# Working through a minibinder against Rhodobacterales polyphosphate kinase

The surface this binder covered on polyphosphate kinase from Rhodobacterales was mainly one helix, presenting threonine, alanine, methionine and glycine, with charged residues and a loop histidine around it. Every structure and outcome here was computed, with binding judged from modelled complexes rather than measured.

Target: MIALDHIALAAATLSEGVDYVKTRSGVTVPFGGAHPGRGTHNALTATGGGSYLEIIAPDPEQDEPQTPRLFDLDATTTKAALMGGPRIQTYLLRTDDIERDMAIFREHDFDLGQSVTAARGDLRWQIALRGDAKLNAQGVVPVLLQWPDGPHVSESMDNQGLSLQRLDIHTPLADELTALYRALGLVDDRISVTPAAHPAITATYQTPDGKLAVLGD

Starting 68-residue binder: DFLERIQKNEEARAAFEFFQEAMERLQELLERRDRGGDGDDEAIRRAVERVARLAIAYLAAALAILQQ

On binder helix 2, E10 lay against target T76, A14 against T77, F18 across T77, A80 and A81, and E21 against H198. On binder helix 3, R50, R53 and L54 gathered around target G84, A57 met M83, and R46 reached R24 and D217. Each mutant was made from, and compared with, the best design so far, called the template.

## 1. Positions 18, 24 and 53

F to I at position 18, E to Q at position 24 and R to E at position 53 came out far behind in the prediction. No reliable binding arrangement emerged. Isoleucine removed a ring from the interface, and glutamate put a negative charge where R53 had paired with target E16, while E24 had only grazed target H198. Either of those larger changes could have hurt, but neither was isolated.

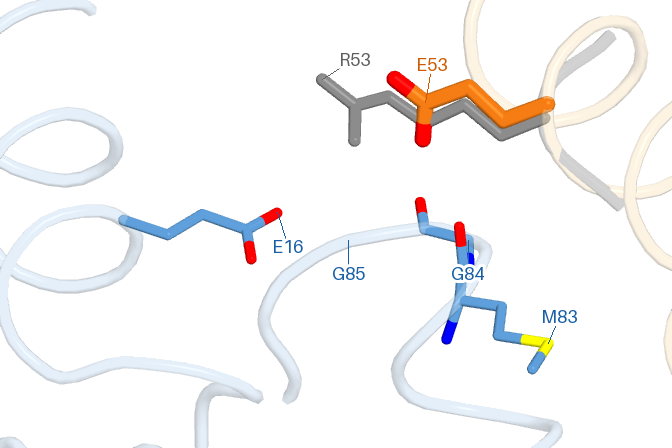
R to E at position 53, overlaid on the template's pose near target E16, M83 and G84, with the old side chain gray, the new one orange and target residues blue. The close-ups each come from a single predicted structure, whose polar contacts are dashed; the description keeps to bonds found in a majority of the models.

## 2. Position 50

R to N at position 50 was predicted to be severely damaging. Arginine had rested on target G84 and hydrogen-bonded to its backbone, despite the like charge of target R87 nearby. The mutant could not be placed with confidence, perhaps because asparagine lacked the reach.

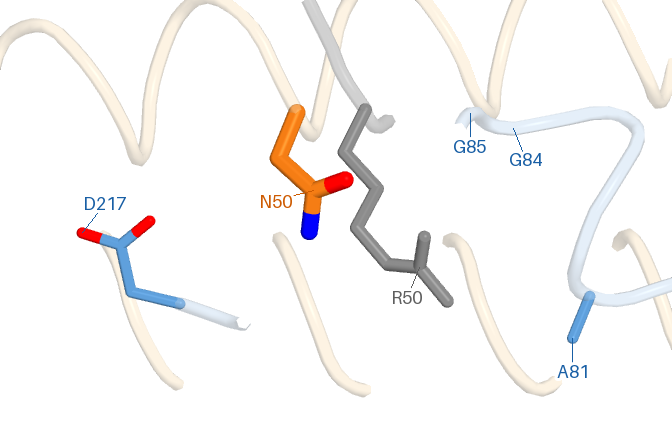
R to N at position 50, with target A81, G84, G85 and D217.

## 3. Position 11

With E to R at position 11, the mutant scored far below the template. E11 had only brushed target T76, so the contacts did not explain why the placement became uncertain.

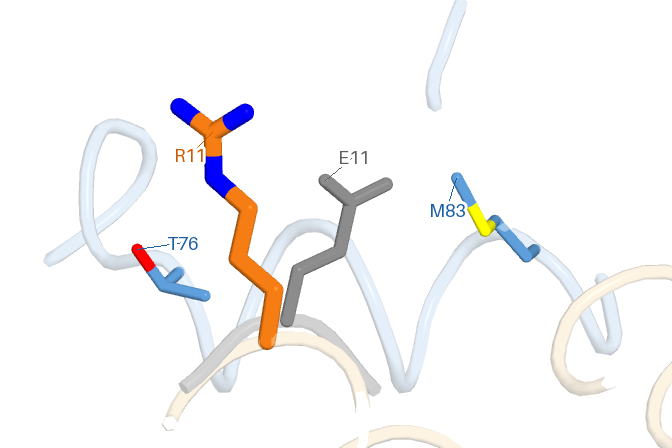
E to R at position 11, overlaid on the template's pose beside target T76 and M83.

## 4. Positions 14, 21 and 50

Combining A to L at position 14, E to K at position 21 and R to M at position 50 left the mutant behind in the prediction. The substitutions added bulk against target T77, reversed a charge beside H198 and removed the group that hydrogen-bonded to G84. Any of them might account for the lack of a dependable pose.

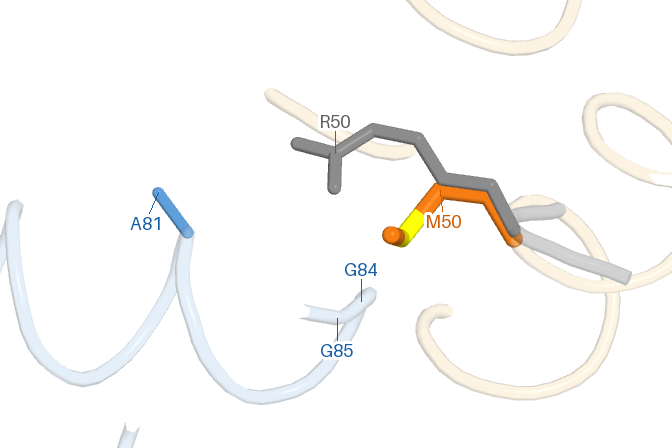
R to M at position 50, superimposed on the template's pose near target A81, G84 and G85.

## 5. Position 53

R to Y at position 53 scored far below the template. Tyrosine could not reproduce arginine's salt bridge to target E16, and its rigid ring may have fitted poorly over G84. With the docking unresolved, both explanations remained inferences.

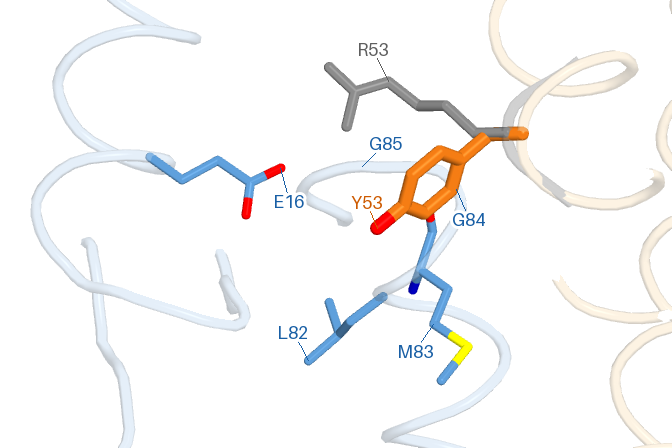
R to Y at position 53, overlaid on the template's pose near target E16, M83 and G84.

## 6. Position 18

F to Y at position 18 came out far ahead in the prediction and became the template. The ring covered target T77, A80 and A81 as before. A flat aromatic face suits such small side chains, and the added hydroxyl may have suited a partly exposed edge, although no new contact at this position explained the gain.

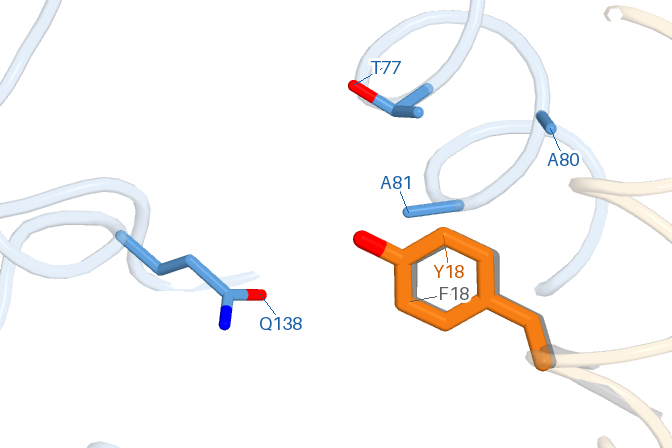
F to Y at position 18, with target T77, A80, A81 and Q138.

## 7. Position 50

R to K at position 50 was predicted to be tolerated, scoring about level, so the template kept arginine. Lysine stayed against target G84 but exchanged hydrogen bonds to the A81 and G84 backbone for bonding to the D217 backbone. Binder R46 also stopped packing against D217. Set beside the asparagine result, this suggested a need for a long, positively charged donor.

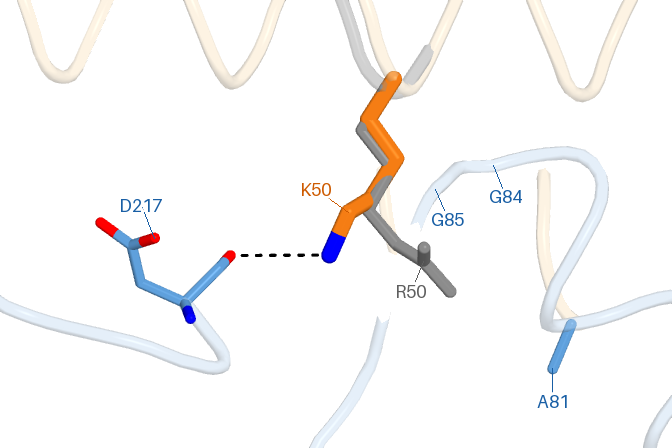
R to K at position 50, with target A81, G84, G85 and D217.

## 8. Positions 14, 15 and 24

Together, A to N at position 14, A to G at position 15 and E to L at position 24 fell far behind in the prediction. The model gave no trustworthy pose. Asparagine may have crowded target T77, glycine may have loosened binder helix 2, and leucine could not keep the hydrogen bond that E24 made to target H198 in this template.

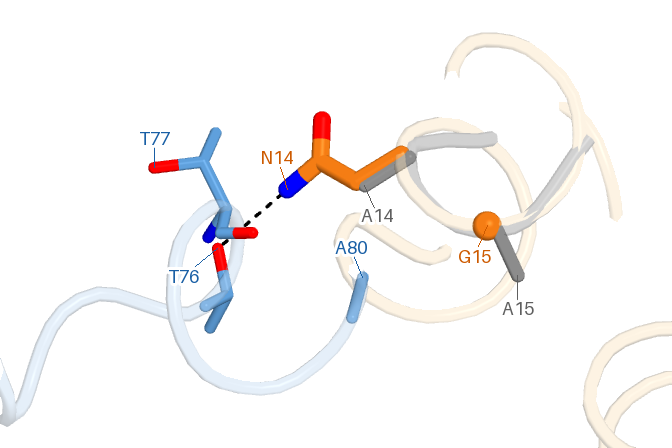
A to N at position 14 and A to G at position 15, with target T76, T77 and A80.

## 9. Positions 14, 21 and 46

A to P at position 14, E to W at position 21 and R to F at position 46 were predicted to be very damaging. Proline tends to break helices, tryptophan added bulk beside target H198, and phenylalanine could not pair with target D217. The binder's placement was uncertain, and the effects could not be separated.

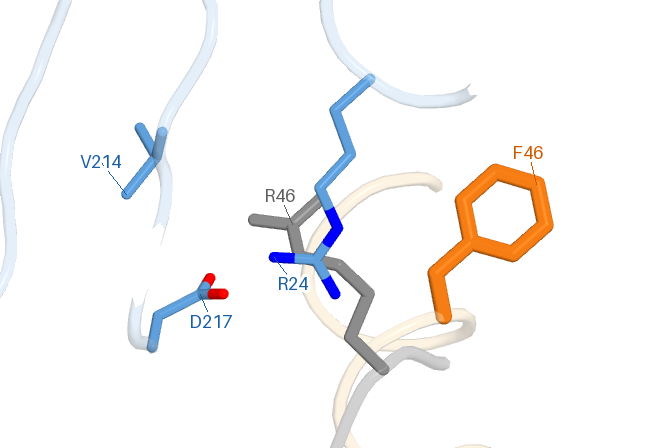
R to F at position 46, overlaid on the template's pose near target R24, V214 and D217.

## 10. Position 11

E to M at position 11 was predicted to be advantageous and was carried forward. Where glutamate had hardly reached target T76, methionine lay against T76, K79 and A80. Its flexible, nonpolar chain probably suited their methyl and methylene groups better than charged glutamate or arginine did. Elsewhere, binder R46 lost its packing against target D217 but kept the salt bridge.

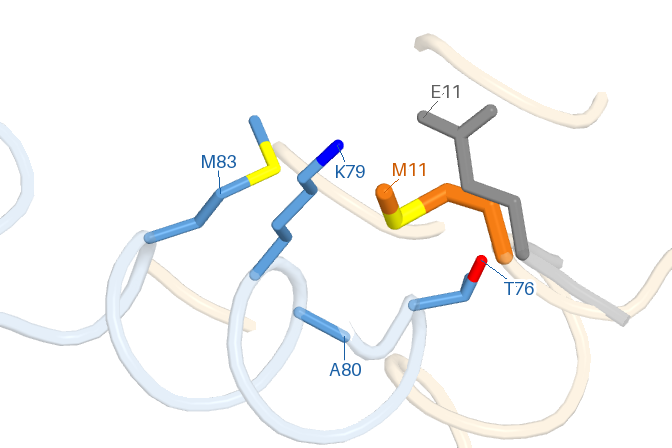
E to M at position 11, with target T76, K79, A80 and M83.

## 11. Positions 15, 25 and 62

The mutant with A to L at position 15, R to H at position 25 and A to V at position 62 scored above the template and replaced it. Alanine had only skimmed target A80, whereas leucine settled against A80 and M83. H25 made glancing contact with target D217, and V62 had no consistent partner. Binder Y18 packed more steadily against target T77, while M11 lost K79. The added nonpolar coverage from L15 was a plausible cause, but it was never tested alone.

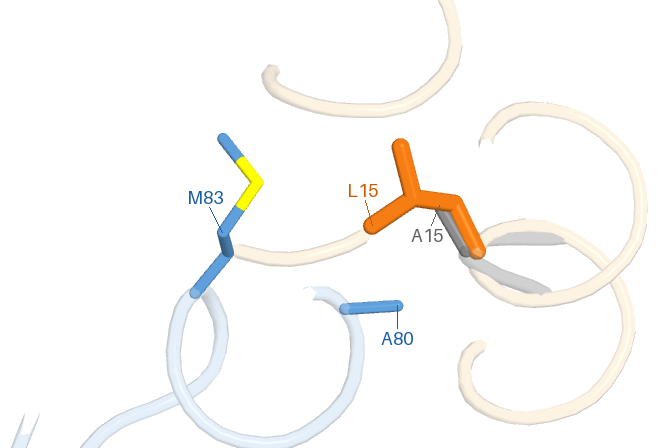
A to L at position 15, with target A80 and M83.

## 12. Positions 21, 39 and 48

E to R at position 21, G to S at position 39 and V to T at position 48 came out far behind in the prediction. No convincing complex formed. Only E21, against target H198, had been at the interface, though the changes to the loop glycine and helix 3 valine could have disturbed the binder's fold.

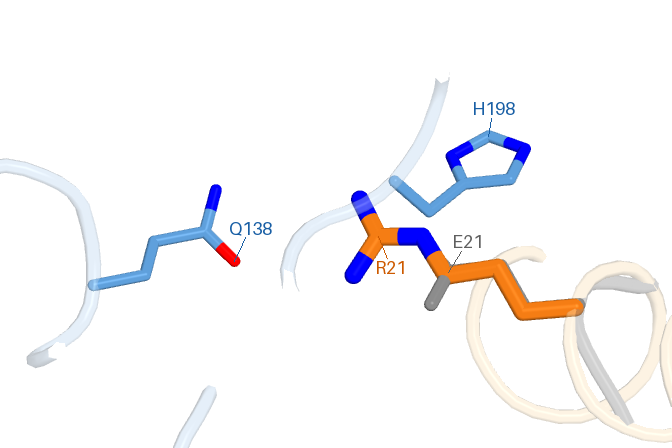
E to R at position 21, overlaid on the template's pose near target Q138 and H198.

## 13. Position 46

R to W at position 46 scored about even with the template and was not kept. Tryptophan lay against target T23 and R24 and gave up the D217 salt bridge. New packing and relief from repulsion by R24 may have balanced that loss.

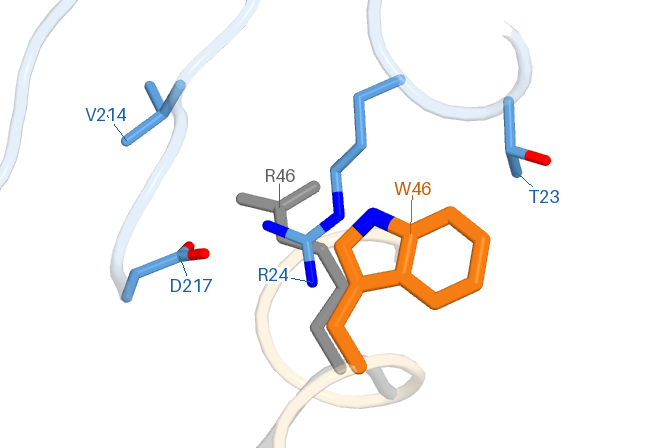
R to W at position 46, with target T23, R24, V214 and D217.

## 14. Position 46

R to K at position 46 came out behind in the prediction. Lysine kept the salt bridge to target D217, added packing there and remained against the like-charged R24. These contacts offered no clear reason for the drop, but preserving charge was evidently not enough.

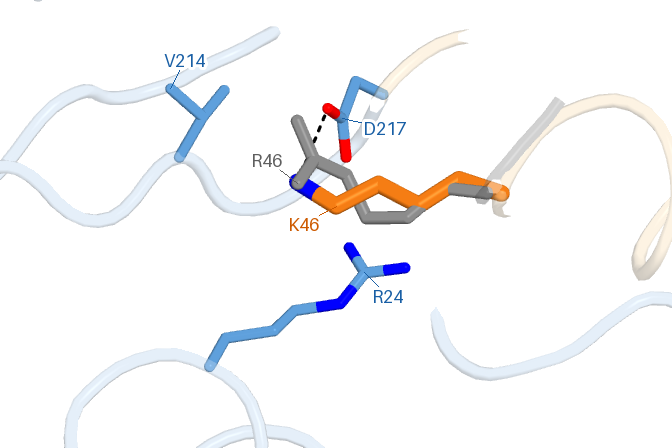
R to K at position 46, with target R24, V214 and D217.

## 15. Positions 21, 27 and 50

E to R at position 21, Q to G at position 27 and R to K at position 50 scored far below the template. The binder adopted a different pose: R21 paired with target D109 and K50 with D175 and E176, replacing the contacts at H198 and G84. Position 27 stayed off the interface. New salt bridges thus did not signal a better design.

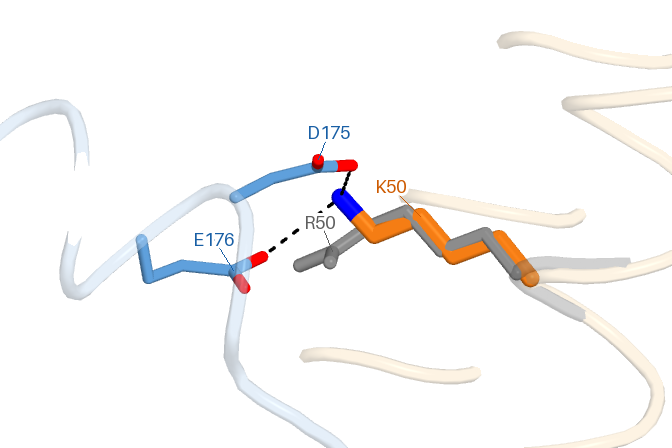
R to K at position 50, with the old binder laid onto the new pose near target D175 and E176.

## 16. Position 21

On its own, E to R at position 21 was predicted to be highly damaging. Glutamate had rested against target H198, and arginine left no well-defined pose. A longer, positive side chain may have suited that histidine poorly. This substitution could have been enough to explain mutants 12 and 15.

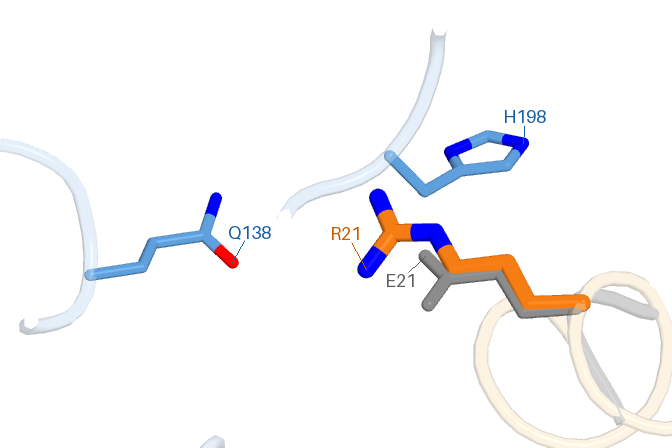
E to R at position 21, superimposed on the template's pose beside target Q138 and H198.

## 17. Position 18

Y to K at position 18 put the mutant far behind in the prediction. Tyrosine had spanned target T77, A80 and A81, but the lysine version found no reliable placement. A narrow, charged chain was probably a poor substitute for a ring on this largely nonpolar patch.

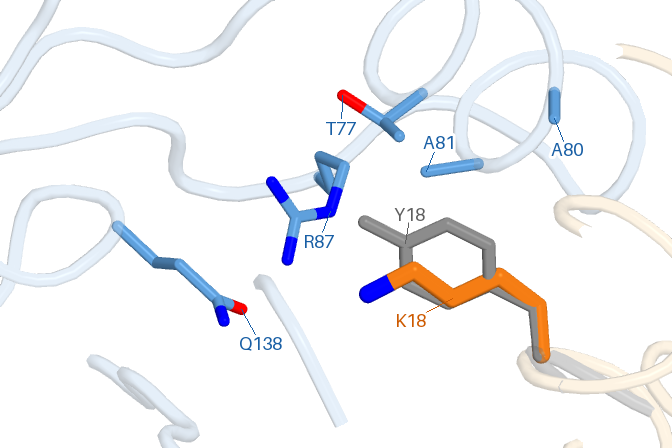
Y to K at position 18, overlaid on the template's pose near target T77, A80, A81 and R87.

## The final design and what the target wants

Mutant 11 was the best overall, scoring far above the start with a confidently predicted interface. It carried the new residues M11, L15, Y18, H25 and V62.

Final binder: DFLERIQKNEMARALFEYFQEAMEHLQELLERRDRGGDGDDEAIRRAVERVARLAIAYLAAVLAILQQ

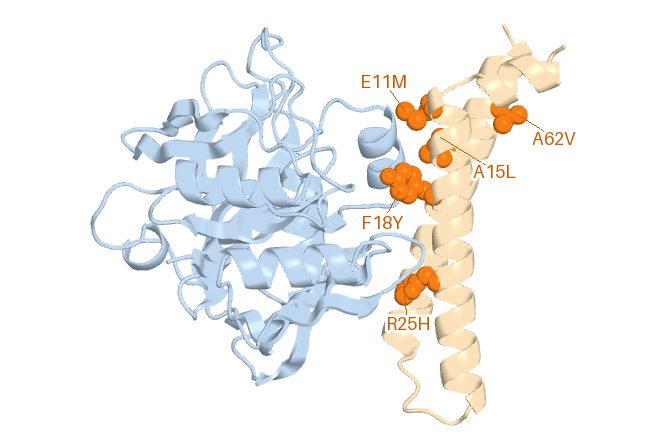
The final complex, with the target pale blue, the binder pale orange and side chains that differ from the start as orange spheres.

The predictions favored broad, mostly nonpolar coverage of the target helix from T76 to G84. On binder helix 2, that meant tyrosine at 18, methionine at 11 and probably leucine at 15. They also favored keeping E21 against target H198. Small A14 and hydrogen-bonding E24 looked worth preserving, although both were changed only in combinations.

On binder helix 3, the predictions favored arginine or lysine at 50 to reach the target backbone, and arginine or tryptophan over lysine at 46. Arginine remained the preferred residue at 53, although the final model showed it against target G84 without the E16 salt bridge. L54 and A57 covered target G84 and M83 but were never varied.

The clearest things to avoid, each predicted to be very damaging alone, were arginine at 11 or 21, lysine at 18, asparagine at 50 and tyrosine at 53.